Researcher: The target is S-adenosylmethionine decarboxylase proenzyme from Euryarchaeota.

Target sequence: MVQVVVNDPIGMHVVLDLYECDPQILDDMEKVEEVLTKAAEVANATIIDKRFHKFSPQGVSGVVVVSESHIAIHTWPEHGYAAVDVYTCGDHTMPLKASEYIIKELKCKRPSIVKLDRGLLFKE

Starting minibinder: MSSPSEYIEDLKELMEKAKKYIKNPIMLKALIVLFFSGFKAQLEYYGYEELAKEVDEIFKKLL

This is the structural model for those sequences.
């Protein structure tokens, strides 16, 4: 008989494939930064720093680093698509709430959401 | 307006700062691995092939 002792996960990783987002928002580096910064606050995470970049002719890359890990985004405005991940540890964080906020603020019409509890420990 | 090369330097600085503040090493590694994987995909898509190849090496230096 295999006995599994499952401690609390080390973290929760919410992976978002966001389809049919507003292309103008996805290409607006300043707006994308505002959305992710606020999402970190919604998650009750402690912001350390952030970096964002706008590609030519379009597209944004960005990350908000929090003490609990990160929120990251990569956009393809020409496809209305954003790849987003929200990865935090600690019972105090609310990564699903941050994910909901991001989906709303990017005006995403077809979100695909995967939630992963990471670092589950097993004991034989 | 920064270039992708300038952004990579900013990201290296960001990740060095993150090492000081993210106490959980699994979560720090996750930040570095996951973000640079997505960034590499954008670099490839937007035609920055040489920078995309550099990402794995930059990545190993950060870990």
């Amino acid at each position: 008989m295999v006995q599994v002792v499952v401690n609390d996960p080390i973290g929760m990783h919410v992976v978002l494939d966001l389809y049919e987002c507003d292309p103008q928002i996805l290409d607006d580096m300043e707006k994308v930064e505002e959305v992710l910064t606020k999402a970190a606050e919604v998650a009750n995470a402690t912001i350390i720093d952030k970096r964002f970049h706008k590609f030519s002719p379009q597209g944004v890359s960005g990350v908000v680093v929090v003490s609990e890990s990160h929120i990251a985004i990569h956009t393809w405005p020409e496809h209305g698509y954003a790849a987003v991940d929200v990865y935090t540890c600690g019972d105090h964080t609310m990564p699903l709430k941050a994910s909901e906020y991001i989906i709303k603020e990017l005006k995403c019409k077809r979100p695909s959401i995967v939630k992963l509890d990471r670092g589950l420990l097993f004991k034989e | 307006m920064s270039s992708p090369s300038e952004y990579i330097e900013d990201l290296k600085e960001l990740m060095e700062k993150a090492k000081k503040y993210i106490k959980n090493p699994i979560m720090l590694k996750a930040l570095i691995v996951l973000f640079f994987s997505g960034f590499k995909a954008q670099l490839e898509y937007y035609g920055y092939e040489e920078l995309a190849k550099e990402v794995d090496e930059i990545f190993k230096k950060l870990l």

All structures and binding effects here are computed, not measured.

How does the binder mutant D10W/Y48N compare with the start, our reference?

Modeller: Predicted affinity falls steeply. Trp10, in the binder's first helix, rests on target Arg51 as aspartate did, but loop residue Asn48 loses tyrosine's contact with target Phe55. Hydrogen bonds to target His53 and Ser61 also disappear.

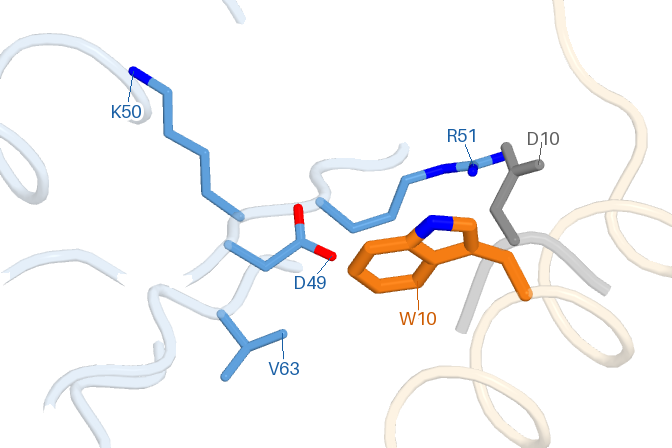
D10W near target Asp49 and Arg51, with the old side chain gray, the new one orange and target residues blue. These views use one predicted model apiece and draw its polar contacts as dashes; the discussion ignores those that don't recur across predictions.

Researcher: What about L14E/A30Y/Y48L?

Modeller: It scores far below the reference. In the first helix, Glu14 gives up leucine's contact with target Val65 and sits near target Asp49, where like charges probably repel. Leu48 lets go of target Phe55, although Tyr30, in the second helix, gains a hydrogen bond to target Arg118.

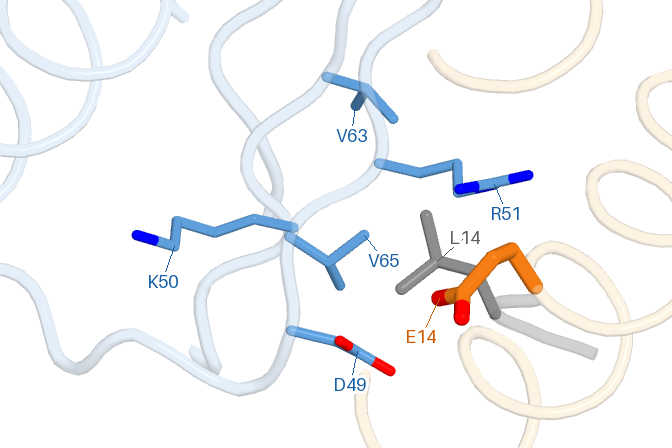
L14E beside target Asp49, Arg51 and Val65.

Researcher: And M27L/A30F/L31N, all in the second helix?

Modeller: They are predicted to diminish binding greatly. Leu27 lacks methionine's backbone hydrogen bond to target Ser69, while Phe30 extends to target Arg118. Asn31 trades contact with target Val65 for hydrogen bonds to target His70, perhaps poor compensation for lost hydrophobic packing.

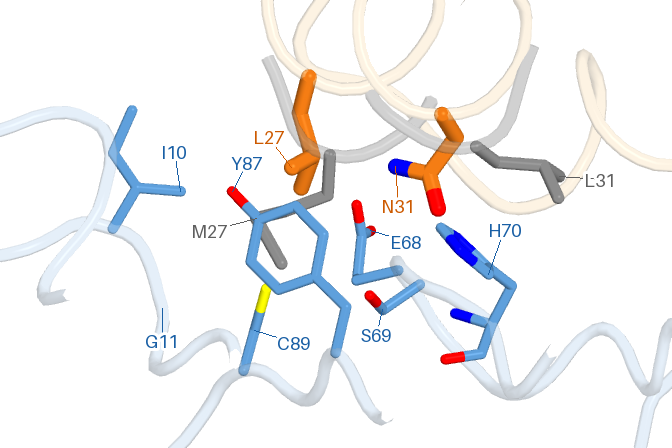
M27L and L31N near target Ile10, Ser69 and His70.

Researcher: What does S2Q/E13Q/A30G do?

Modeller: Predicted affinity rises, and this becomes the reference. Gln2, near the binder's amino terminus, keeps serine's hydrogen bond to target His53 and also lies against that residue. Gln13 has no lasting target contact, and Gly30 largely withdraws from target Tyr87. Gln2's longer reach may help, but its effect is not isolated.

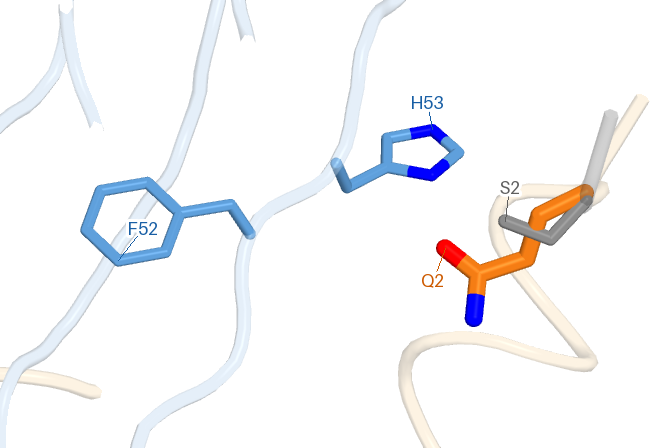
S2Q beside target Phe52 and His53.

Researcher: How does Y7F/L11P/Y46K fare?

Modeller: It scores far below the reference and cannot be placed reliably on the target. Binder Tyr7 had hydrogen-bonded to target Ser61, and binder Tyr46 to target Glu78. Both hydroxyls are removed, and Pro11 may disrupt the first helix.

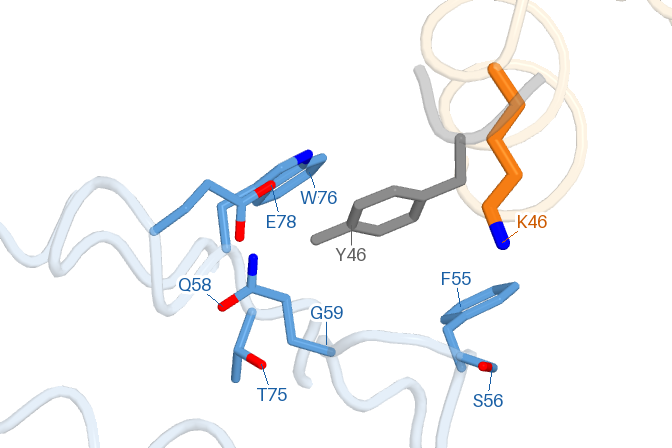
Y46K overlaid on the earlier design's pose, near target Phe55, Trp76 and Glu78.

Researcher: And L14F/N24R/L31Q?

Modeller: Predicted affinity falls sharply, with no trustworthy binding geometry. Both binder leucines had touched target Val65, whereas loop residue Asn24 only grazed target Ile10. Disturbing that hydrophobic pair is a plausible cause.

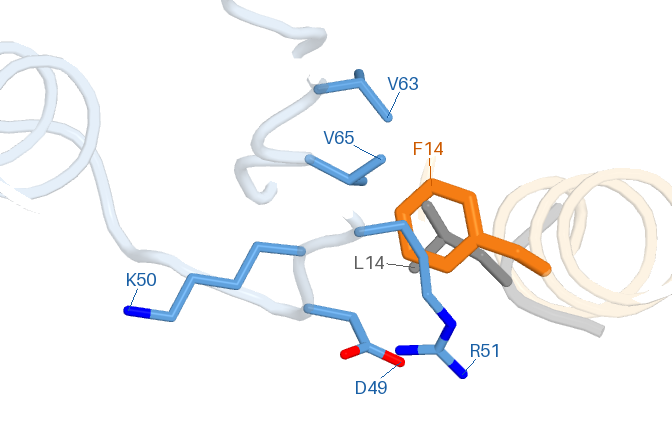
L14F near target Asp49, Arg51 and Val65.

Researcher: What happens with M27Y/Y46V?

Modeller: The pair is predicted to diminish binding severely. Tyr27 hydrogen-bonds to the backbone of target Ile10, but the bond to target Ser69 is gone. Val46 still touches target Phe55, yet lacks tyrosine's reach to target Trp76 and its hydroxyl for target Glu78.

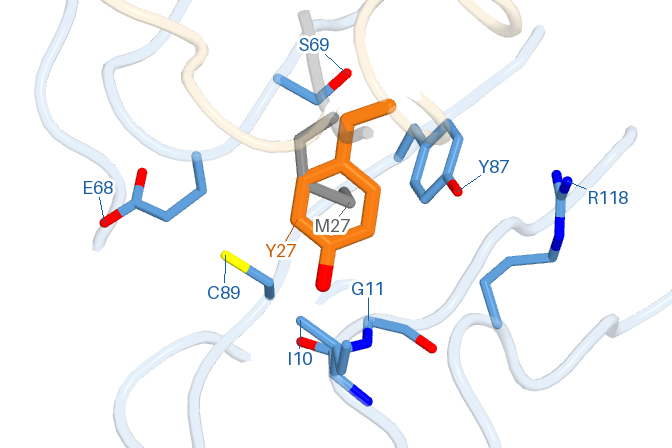
M27Y among target Ile10, Ser69 and Tyr87.

Researcher: And K17A/L31K/L43V?

Modeller: This mutant scores far below the reference, and its placement is uncertain. Ala17 cannot keep lysine's salt bridge to target Asp49, and Val43 shortens a side chain that met target Phe55. Lys31 puts charge where leucine lay against target Val65 and His70, probably a costly place to bury it.

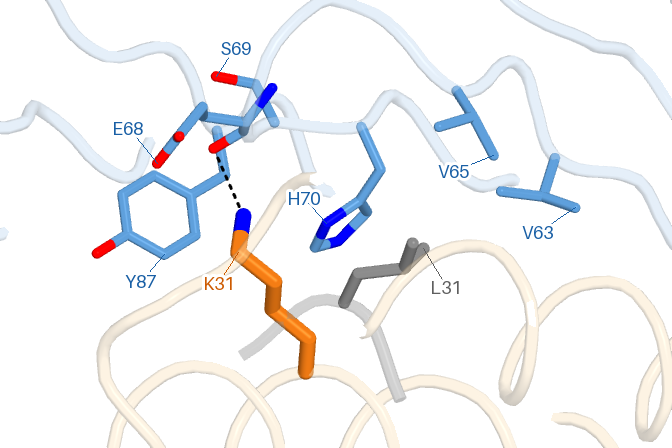
L31K near target Val65 and His70.

Researcher: What about L34D/F35M, in the second helix?

Modeller: It is predicted to boost binding and becomes the reference. Leu34 had rested against target His13, His70 and Tyr87; Asp34 hydrogen-bonds to both histidines, which may outweigh the like charge of nearby target Asp85. Met35 keeps phenylalanine's contact with target Val63 but leaves target His74. Either replacement could drive the gain.

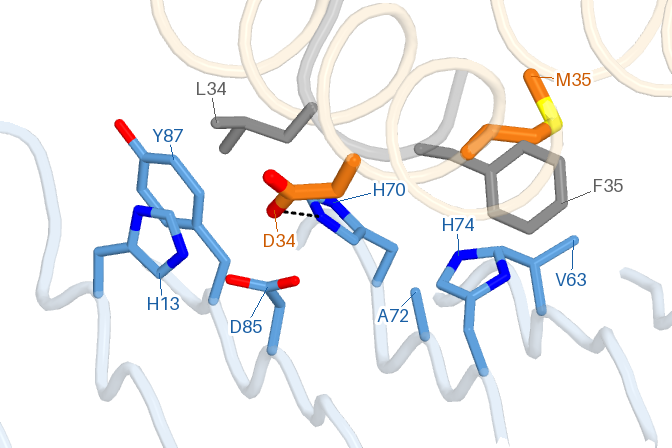
L34D and F35M near target His13, Val63, His70 and Asp85.

Researcher: How does Y7A/A18L/M27S compare?

Modeller: Predicted affinity falls a long way. Tyr7 had spanned target strand residues Arg51, Phe52 and His53; alanine reaches only the histidine. Ser27 bonds to the backbone of target Glu68, abandoning target Ser69 and methionine's packing. Leu18 adds contact with target Val65 without rescuing the mutant.

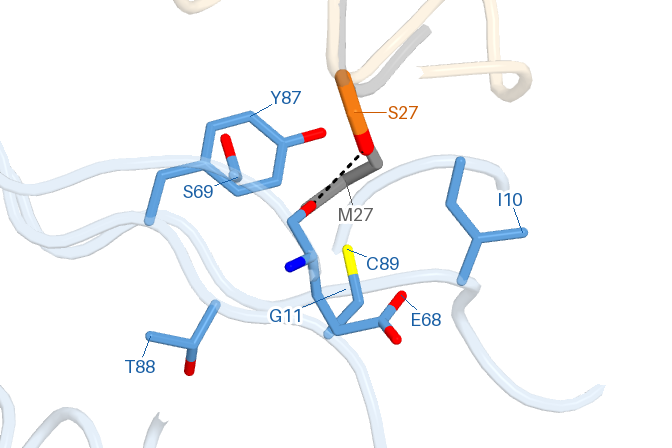
M27S near target Glu68, Ser69 and Tyr87.

Researcher: And D10E/M27A/F59M?

Modeller: It scores above the reference and takes its place. Glu10, one carbon longer than aspartate, forms a salt bridge with target Arg51, a plausible source of the gain. Ala27 sheds methionine's packing but retains the backbone bond to target Ser69, suggesting that bulk is dispensable there. Binder position 59, in the third helix, has no stable target contact before or after.

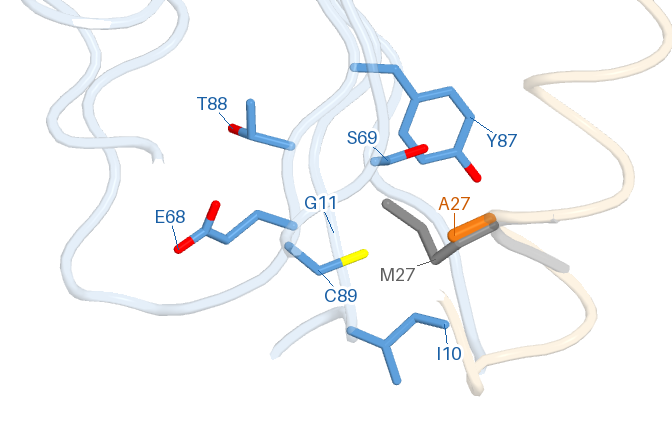
M27A near target Ile10, Ser69 and Tyr87.

Researcher: What does Y7F/Y21H/I26E do?

Modeller: Predicted affinity is essentially unchanged, so the reference stays. Phe7 loses a hydrogen bond to the backbone of target Arg51 but covers the same strand, suggesting the ring matters more than the hydroxyl. His21 touches target Ile48 as tyrosine did, while Glu26 releases target Ile10.

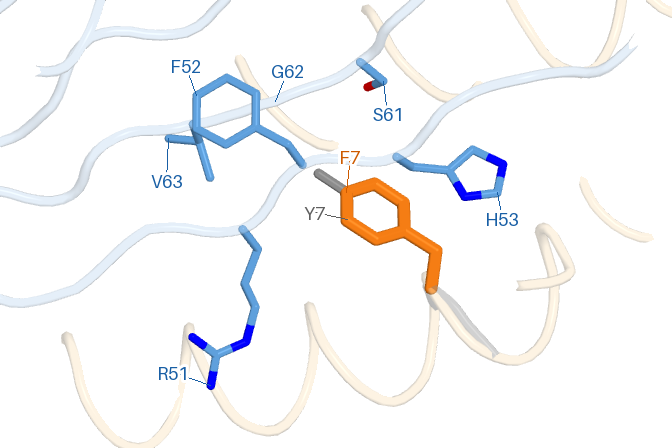
Y7F along target Arg51, Phe52 and His53.

Researcher: And Q2V/N24V/Q42D?

Modeller: It scores far below the reference, with no dependable model of the complex. In the second helix, Gln42 had hydrogen-bonded to target Ser61 and the backbones of target Val60 and Thr75. Aspartate, shorter and lacking the amide donor, probably cannot sustain that network. Val2 also removes a polar partner for target His53; binder position 24 was peripheral.

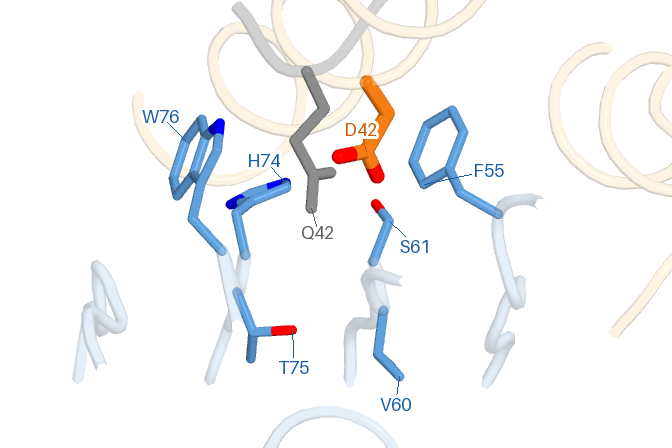
Q42D overlaid on the earlier design's pose, near target Val60, Ser61 and Thr75.

Researcher: How about L14F/M35L/F39V?

Modeller: Predicted affinity falls. Phe14 touches more of the target than leucine did, but binder Tyr7 loses its hold on target Arg51, possibly through crowding. Leu35 still meets target Val63, whereas Val39 loses both the contact with target Phe55 and the backbone bond to target His74.

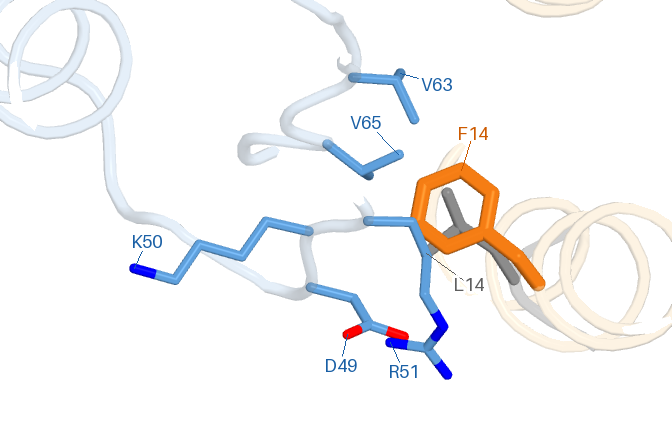
L14F among target Lys50, Arg51, Val63 and Val65.

Researcher: What happens with I26F/A27Y/G38V?

Modeller: These replacements are predicted to diminish binding. All enlarge second-helix residues: Phe26 shifts from Ile10 to Gly119 on the target, and Val38 fills in against target His74 and Trp76. Tyr27 gains target Gly11, Tyr87 and Cys89 but forfeits the bond to target Ser69, which may matter more.

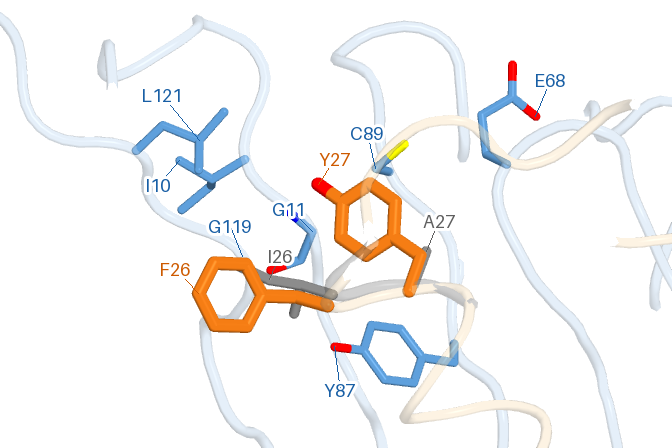
A27Y and I26F near target Ile10, Gly11, Tyr87 and Gly119.

Researcher: And Q2M/G38D?

Modeller: The mutant scores below the reference. Met2 loses glutamine's hydrogen bond to target His53. Asp38 contacts target His74, which glycine only skimmed, but joins binder Asp34 near target Asp85, probably concentrating too much negative charge.

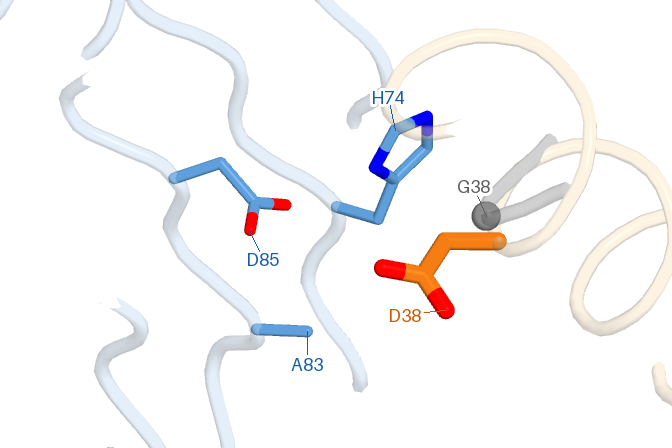
G38D near target His74 and Asp85.

Researcher: What about L14Y/I22H/F39L?

Modeller: Predicted affinity falls markedly. Tyr14 loses leucine's contact with target Arg51, and binder Lys17 loses its salt bridge to target Asp49, perhaps displaced by the ring. Loop residue His22 moves from Ser69 to Glu68 on the target, while Leu39 preserves phenylalanine's contacts.

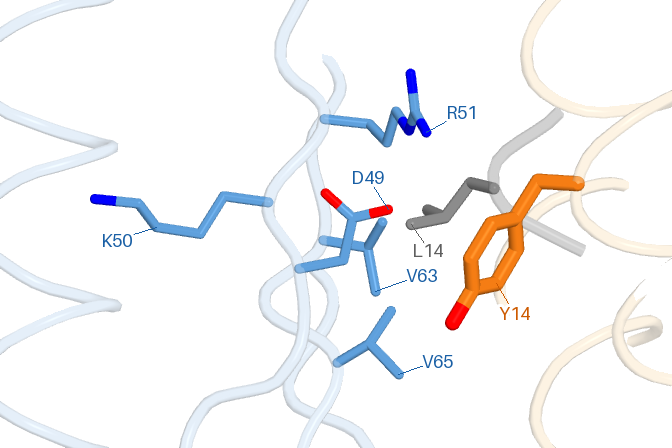
L14Y beside target Asp49, Arg51 and Val65.

Researcher: Which design is best overall?

Modeller: The one combining S2Q/E13Q/A30G, L34D/F35M and D10E/M27A/F59M. Its predicted affinity is far above the start's, and its interface is modelled with confidence.

Final sequence: MQSPSEYIEELKQLMEKAKKYIKNPIALKGLIVDMFSGFKAQLEYYGYEELAKEVDEIMKKLL

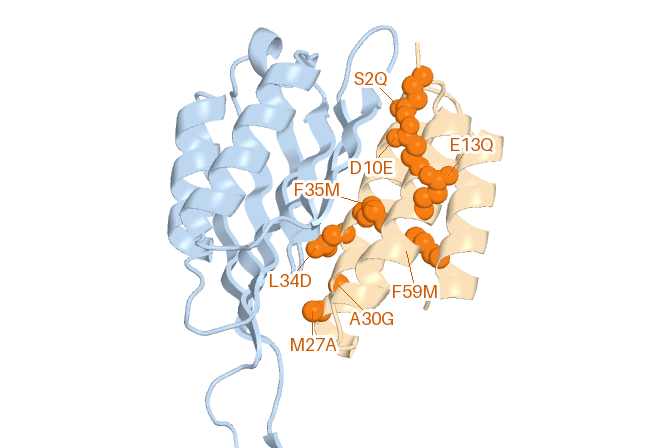
The final complex, with the target pale blue, the binder pale orange and side chains that differ from the start as orange spheres.

Researcher: What does this target want from a binder?

Modeller: The predictions favor two helices lying across its strands, though replacements came in groups, so each preference is an inference. On the first helix, they favor an aromatic ring at position 7 along target Arg51 to His53, leucine at 14 against target Val65, and Glu10 and Lys17 pairing with target Arg51 and Asp49. Just before that helix, Gln2 suits target His53.

On the second, they favor Ala27 with its backbone bond to target Ser69, a small residue at 30, hydrophobic Leu31 and Met35, and Asp34 facing target His13 and His70. Binder Gln42 supplies hydrogen bonds to the target backbone. Binder Phe39, Leu43, Tyr46 and Tyr48 surround target Phe55, while binder Tyr45 and Tyr46 offer hydroxyls to target Glu78.

They disfavor charged or aromatic residues at binder position 14, polar ones at 31, acids at 38 or 42, proline within the first helix, and smaller side chains around target Phe55.